Side-chain swaps in a minibinder against a Nevskiales pyrophosphokinase

The target was 2-amino-4-hydroxy-6-hydroxymethyldihydropteridine pyrophosphokinase from Nevskiales.

Target sequence: MPLAYIGLGANLGQPAEQVLQAIAGLAACGQVLAQSPLYRTAPLGEPGQPDYCNAACLIDTALSPQQLMQGLLDLERAAGRVRDGRRWAARRLDLDLLHYQGISLDTPELQLPHPQIGRRNFVLVPLADVAPDLEIPGVGRVGDAARAIGRDGLRTW

Starting binder sequence: SKEEEKEIFKILRKKAEEVMNSKDKSESEEIADIFLKIMIDVFDYVSPNRKFVIAVFYLMLEKHFPKNKRIDELKKKLEEWEKFLEKNN

This is the structural model for those sequences.
């Protein structure tokens, strides 16, 4: 079954609890094989705002890339509904499909590998925790890229 | 028990895969009906994290099988759970 790489972020309410719940919810999309530690980052340009919690997961999935993306959207919607008690309430939970084994896509609806992987340490460092040997075009070996980008502004939760 | 929950959710994930990969509309509706029945039957007995997994499965299914009568039944269970969570928010 194909491997897929999921980025998770939350910054509202109880962000670490939201990320952990989202990881539990990934069981609807596949089998979670590994998860990174939870990371804390300060929001850019606004010191009074709550910190982000970021993580990454490796899953084994039978869903196509498009089905998996829809599953992630459904998970985001479920998190907003359950945590707030209001239907479809906005919840700053962000789930990204970072990469999908053997697939490259560049369509308006879905870009794989995700274009931000090499640009943000809060994406790349957690990804390296679950997939250090993953090779991504334009990024290289994820473990090496994570060391090179560094950990400024990033600490464990 | 945790072992029973684990086995049930292995079955549920397999059903999700069967529904998503089925090319026959009649076959997929039959599989979805079984899937929904299992989720309805276990909902009150599983942990909150597993209830959340069921909520995700529900959202996956409701778009594809909106006329299945079990969709409404599972929706009702989820709404009761949402009210409980809101009360304890």
């Amino acid at each position: 079954m194909p491997l897929a790489y999921i980025g998770l972020g939350a910054n509202l309410g109880q962000p670490a609890e939201q990320v952990l719940q989202a990881i539990a919810g990934l069981a609807a999309c596949g089998q979670v094989l590994a998860q990174s530690p939870l990371y804390r980052t300060a929001p850019l340009g606004e010191p009074g705002q709550p910190d982000y919690c970021n993580a990454a997961c490796l899953i084994d999935t039978a869903l196509s890339p498009q089905q998996l993306m829809q599953g992630l959207l459904d998970l985001e919607r479920a998190a907003g509904r359950v945590r707030d008690g209001r239907r479809w309430a906005a919840r700053r939970l962000d789930l990204d499909l970072l990469h999908y084994q053997g697939i490259s896509l560049d369509t308006p609806e879905l870009q794989l590998p995700h274009p931000q992987i090499g640009r943000r340490n809060f994406v790349l460092v957690p990804l390296a925790d679950v997939a250090p040997d993953l090779e991504i075009p334009g990024v290289g070996r994820v473990g090496d890229a994570a060391r090179a980008i560094g950990r400024d502004g990033l600490r464990t939760w | 028990s945790k072992e029973e929950e684990k086995e049930i959710f292995k079955i549920l994930r397999k059903k999700a895969e069967e529904v998503m990969n089925s090319k026959d509309k009649s076959e997929s509706e039959e599989i979805a009906d079984i899937f929904l029945k299992i989720m309805i039957d276990v909902f009150d007995y599983v942990s909150p994290n597993r209830k959340f997994v069921i909520a995700v499965f529900y959202l996956m299914l409701e778009k594809h099988f909106p006329k299945n009568k079990r969709i409404d039944e599972l929706k009702k269970k989820l709404e009761e759970w949402e009210k409980f969570l809101e009360k304890n928010n």

All structures and binding effects here were computed, so experiments might tell a different story.

The first candidate, E82A, was predicted to render the binder far less potent than the starting design, which remained the reference. On binder helix 4, E82 had lain against target R81 and formed a salt bridge with it. Alanine could offer neither the reach nor the charge, which may explain why no reliable binding mode emerged.

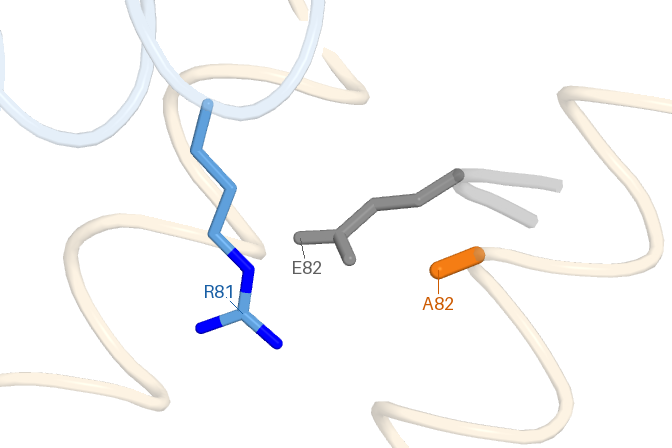
E82A overlaid on the reference pose near target R81, with the old side chain gray, the new one orange and target residues blue. Each close-up shows one of several predicted models, with close polar atoms joined by dashes; the discussion ignores those that don't recur across predictions.

Following E82I, the modelled complex showed severely impaired binding. The binder again could not be placed with confidence, suggesting that in the starting design hydrophobic bulk was no substitute for an acid near target R81.

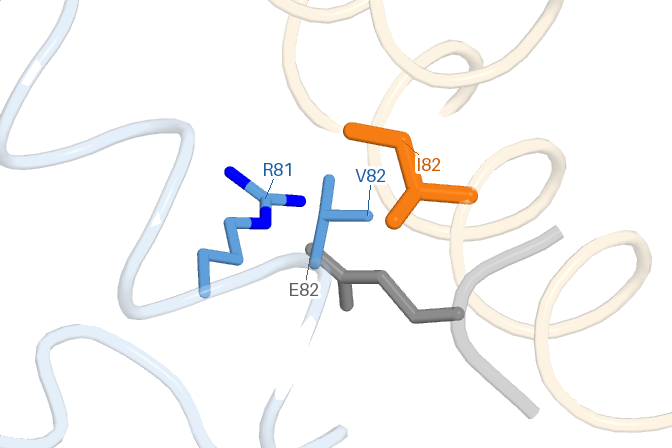
E82I overlaid on the reference pose, with target R81 and V82.

Our calculations indicated that L59V+K63R+E82I strongly disfavored complex formation. On binder helix 3, L59 had rested on target D74, R77 and A78, while K63 paired with D74. The new contacts were uncertain, and because E82I had been so damaging alone, the result said little about its companions.

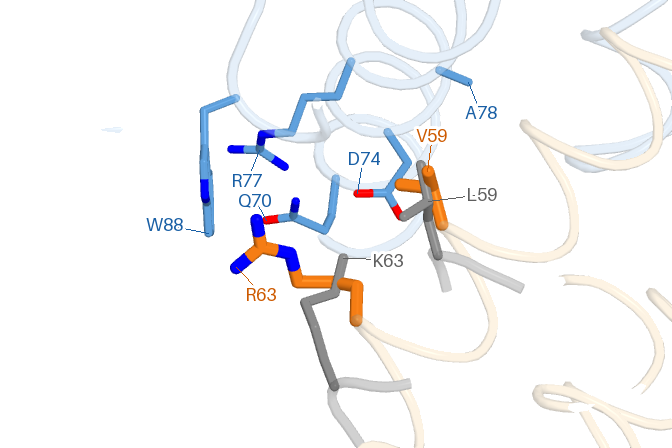
L59V and K63R with target Q70, D74, R77 and A78.

L59N made the binder much less potent in the predictions. Asparagine hydrogen-bonded to the backbone of target D74 and still met R77, but gave up leucine's contact with A78. The polar bond apparently could not repay the loss of nonpolar packing against this helix.

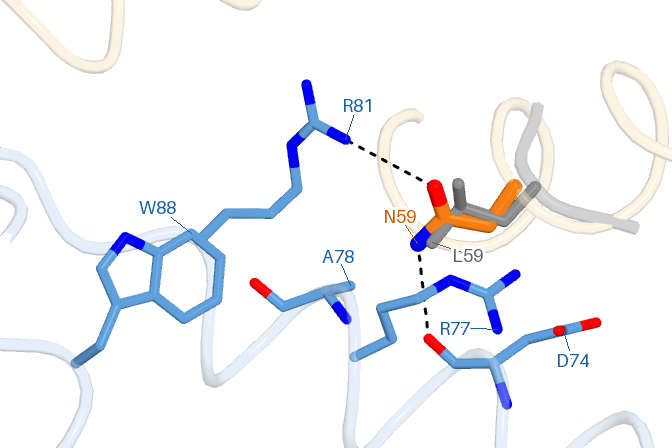
L59N with target D74, R77, A78 and R81.

Following E18K+L59V+E82D, predicted binding improved, and this candidate became the reference. Valine kept leucine's contacts with target D74, R77 and A78 in a smaller hydrophobic side chain. Binder D82 lay against target V82 and lacked the R81 salt bridge, while binder position 18 made no lasting contact before or after. Elsewhere, binder N21 gained a hydrogen bond to target Q67. No single swap could be credited, but the bridge from position 82 was evidently dispensable in this setting.

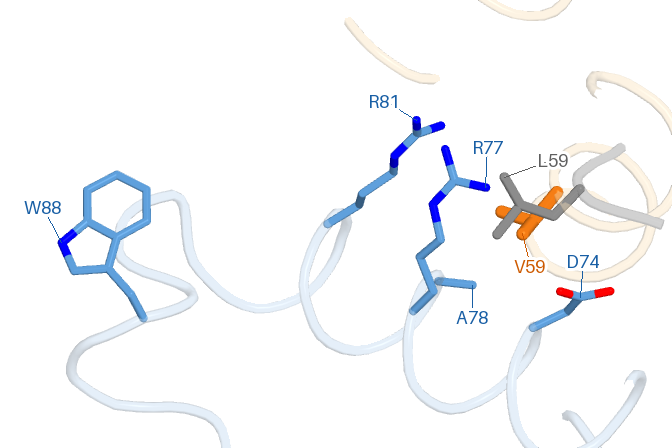
L59V with target D74, R77, A78 and R81.

E17V favored complex formation in our calculations and was carried forward. Both side chains reached from binder helix 1 to A62 in a target loop. With the partner unchanged, the likely explanation was that an alanine methyl group suited valine better than a charged neighbor that needed water.

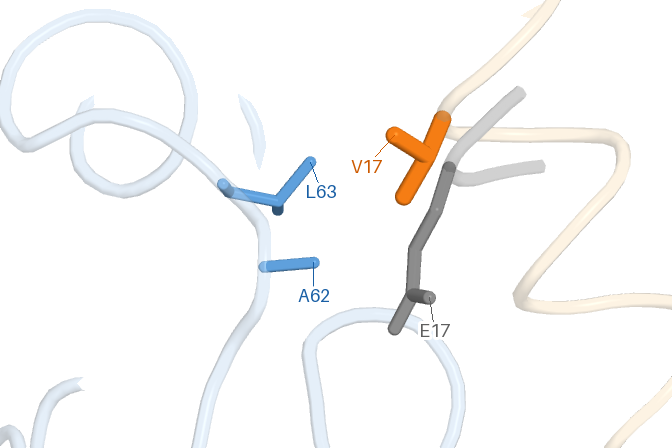
E17V with target A62 and L63.

K63R left the binder about as potent as the reference in the predictions, and was not adopted. Arginine preserved the salt bridge to target D74 and added contact with Q70, but like lysine it sat near the positive charge of target R77. Binder F52 meanwhile lost touch with target V82, so small gains and losses may have cancelled.

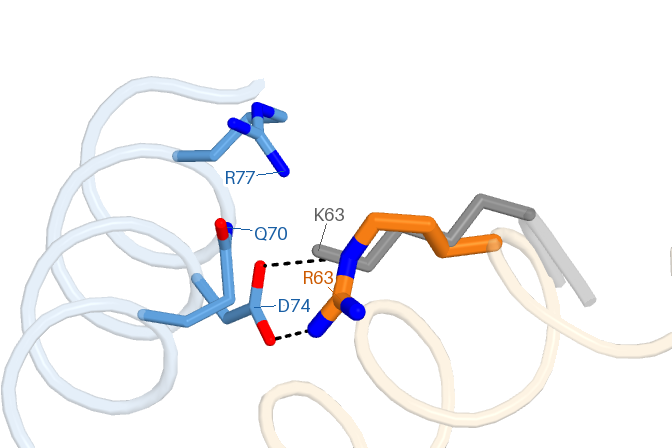
K63R with target Q70, D74 and R77.

After F52H+V56L+M60Y, computed binding was badly impaired. Binder F52 had covered target Q21, G25, L75, A78, A79 and V82, while binder V56 and M60 both met target A28. The candidate had no dependable docking geometry. A more polar ring and extra bulk against small target residues were plausible faults, though they could not be separated.

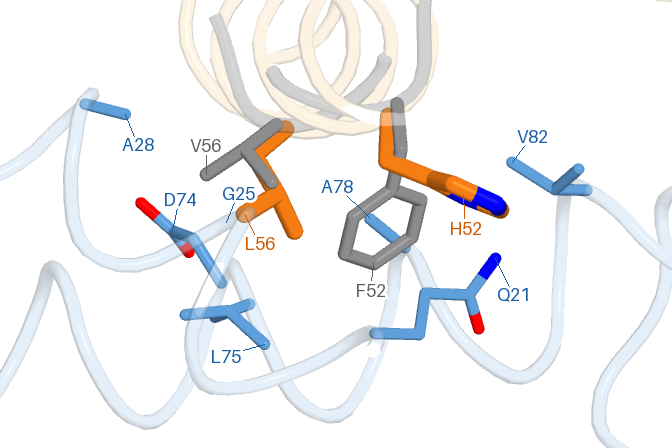
F52H and V56L overlaid on the reference pose, with target Q21, G25, A28, L75 and A78.

The calculations indicated that R13W+V17I+V53T+E86M strongly disfavored the complex. Tryptophan lay across target A28, C29 and G30 but lost arginine's hydrogen bond to the A27 backbone, and isoleucine only grazed target A62. Threonine traded valine's packing on target A27 and A28 for a hydrogen bond to the A24 backbone. Binder position 86 was peripheral either way. As with L59N, a new polar bond may have been poor compensation for lost packing, although any of the swaps could have contributed.

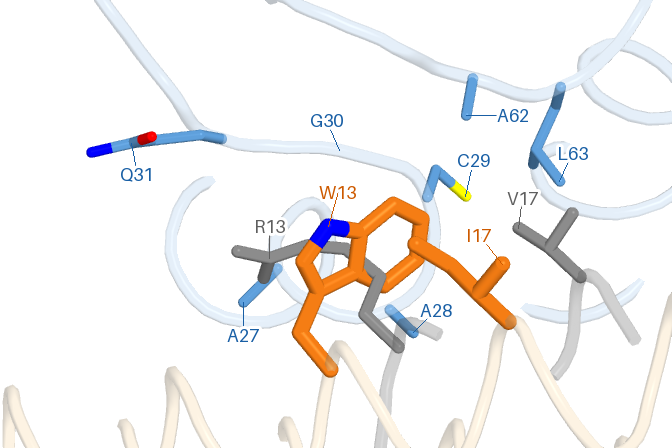
R13W and V17I with target A27, A28, C29, G30 and A62.

R13L+R50W+F52L+Y58D was predicted to render the binder far less potent. Binder L13 could not hydrogen-bond to target A27, although W50 now leaned on that residue, and binder L52 fell short of target A79 and V82. Aspartate lost tyrosine's glancing contact with target R81. Binder E62 also lost a salt bridge to R81, and binder M60 came off target A28. The damage was too widespread to pin on one swap.

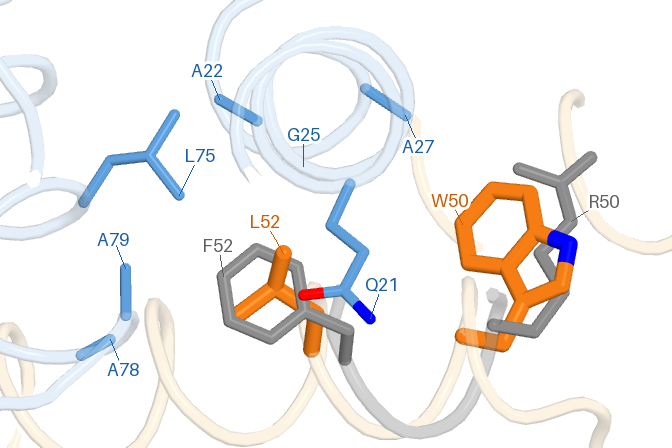
F52L and R50W with target Q21, G25, A27, L75, A78 and A79.

Following M20L+S22T+A55L+K63R, the modelled complex showed improved binding, giving a new reference. Binder L55 settled against target A78 and R81, where alanine had hardly reached the surface, and L20 made firmer contact with target Q67. Binder T22 stayed off the interface. Binder R63 met target Q70 and paired with D74, now clear of R77. Binder R13 added packing on target A27, while M60 withdrew from target A28 and D74. Since K63R alone had been neutral, the leucines seemed the likelier contributors, but neither was tested alone.

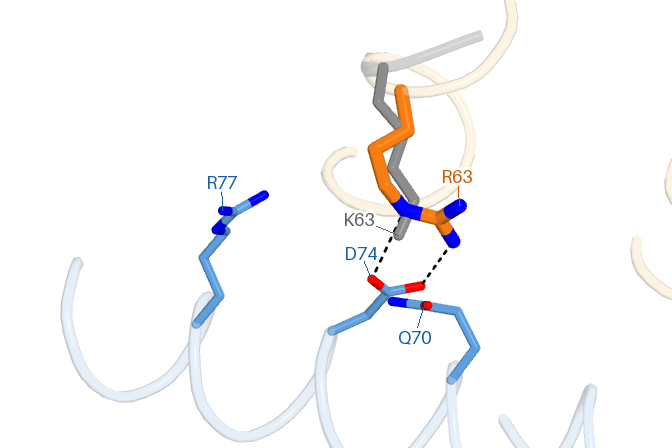
K63R with target Q70, D74 and R77.

Our calculations indicated that E62W disfavored complex formation. Glutamate's salt bridge to target R81 disappeared, and tryptophan found no steady partner in return. Among other shifts, binder L20 left target Q67 and binder R63 moved back near target R77. The simplest reading was that R81 benefited from a nearby negative charge.

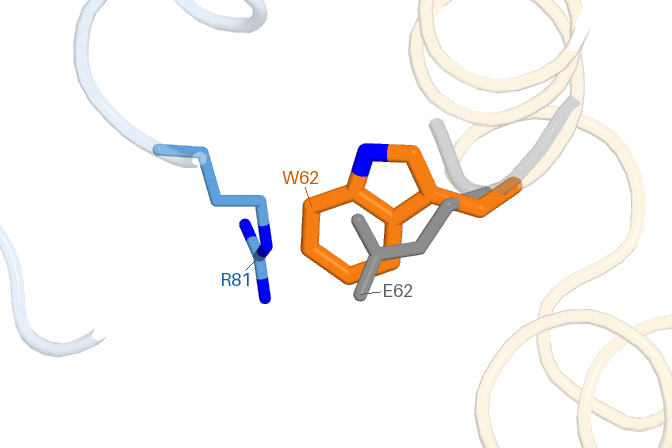
E62W with target R81.

S1G+K2E+I71L made the binder neither clearly more nor less potent in the predictions, so the reference stood. These positions, at the binder's N-terminus and in helix 4, had no persistent target contact with either set of side chains.

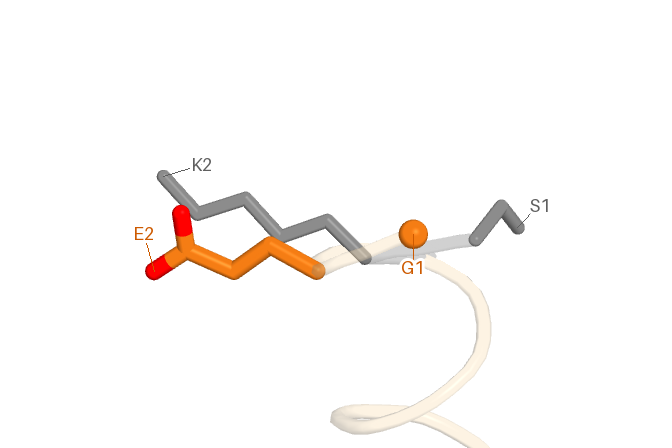
S1G and K2E, with no target residue near enough to draw.

After N49T+Y58F+E80K+D82I, predicted binding was essentially unchanged, and the reference was kept. Threonine loosened the contact with target A24, phenylalanine brushed target R81 as tyrosine had, and binder position 80 stayed out of contact. Isoleucine packed against R81, which aspartate had only skimmed. Isoleucine at this position had been very costly in the starting design; perhaps it was tolerated here because binder E62 now supplied the salt bridge.

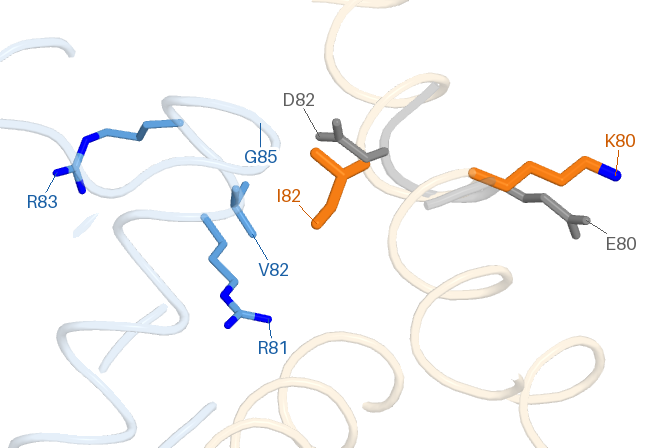
D82I and E80K with target R81, V82, R83 and G85.

V53A+L55E+E86D+N89A strongly disfavored the complex in our calculations. No trustworthy arrangement was found, leaving only the old contacts as clues. Binder V53 had covered target A27 and A28, and L55 had covered target A78 and R81, whereas binder E86 and N89 had no regular partners. Shrinking one hydrophobic contact and charging another was the probable cause, even with R81 close to the new glutamate.

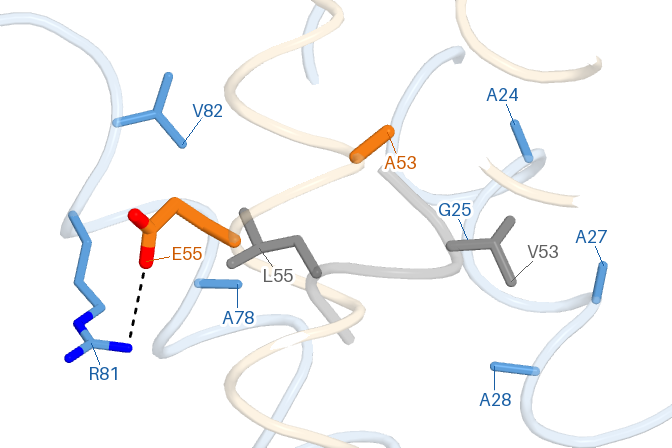
L55E and V53A with target A27, A28, A78 and R81.

R13K+V56A+F57I was expected to make the binder far less potent. All three original side chains had converged on target A28, with V56 also reaching target L75 and R13 bonding to the target A27 backbone. The candidate's placement was unresolved, but the smaller replacements may have left this patch poorly covered.

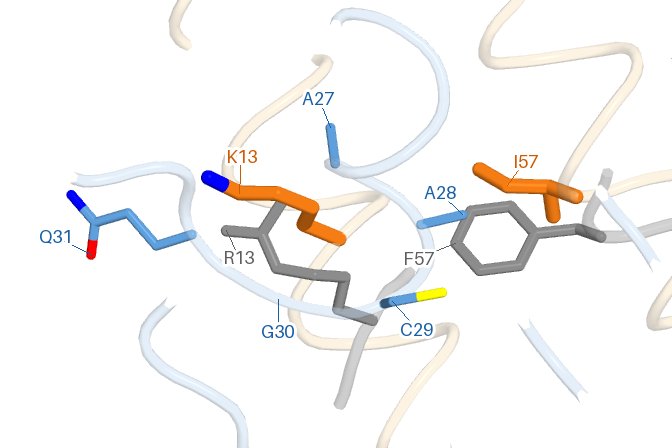
R13K and F57I with target A27, A28, G30 and Q31.

Following F57I+V59M+N89R, modelled binding was greatly impaired. Isoleucine still met target A28, methionine kept valine's partners and added target R81, and binder position 89 remained unengaged, so the direct contacts did not explain the loss. A shift in the binder's seating was possible, since its R13 lost packing on target A27, its L20 left target Q67 and its R63 approached target R77.

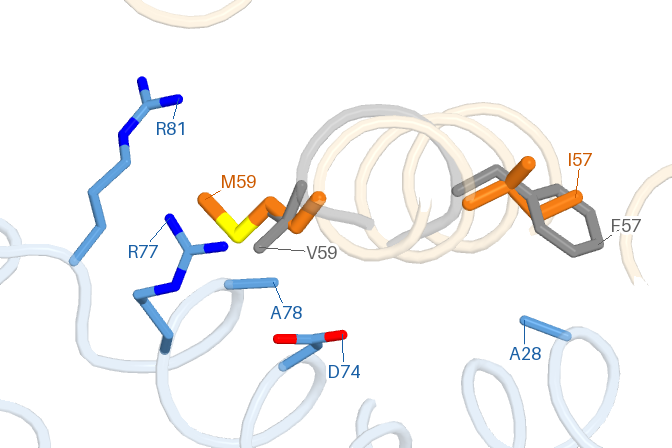
V59M and F57I with target A28, D74, R77, A78 and R81.

The best design overall was therefore the reference established by M20L+S22T+A55L+K63R, which also carried E18K+L59V+E82D and E17V. It was predicted to bind far better than the start, with a confidently modelled interface.

Final binder sequence: SKEEEKEIFKILRKKAVKVLNTKDKSESEEIADIFLKIMIDVFDYVSPNRKFVILVFYVMLERHFPKNKRIDELKKKLEEWDKFLEKNN

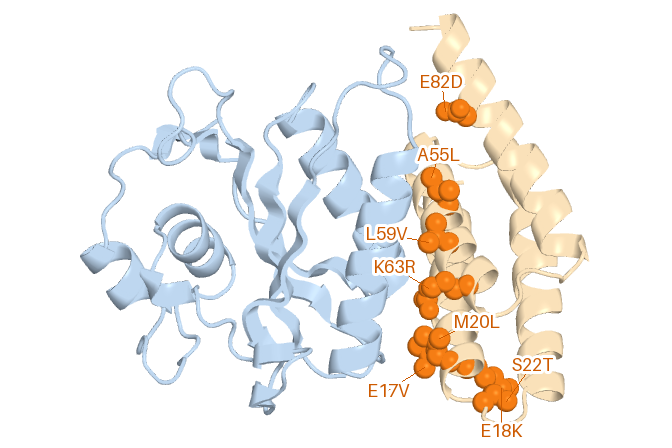
The final complex, with the target pale blue, the binder pale orange and side chains that differ from the start as orange spheres.

Taken together, the predictions favored a hydrophobic face on binder helix 3 laid over the target's alanine-rich helices. That meant a broad aromatic F52 spanning target Q21, G25, L75 and their neighbors, V53, V56 and F57 around target A28, and L55 and a compact V59 beside target A78. Complementary charges flanked this face, with binder E62 pairing with target R81 and binder R63 with target D74. On binder helix 1, the favored arrangement had R13 bonding to the target A27 backbone, a small nonpolar V17 on target A62, and L20 and N21 at target Q67.

The predictions argued against putting polar or charged groups in the core of the hydrophobic face, trimming its valines to alanine, or leaving target R81 without an acidic partner. Candidates that replaced binder R13, F52 or F57 all fared much worse, though those preferences, like several others, rested on combined swaps.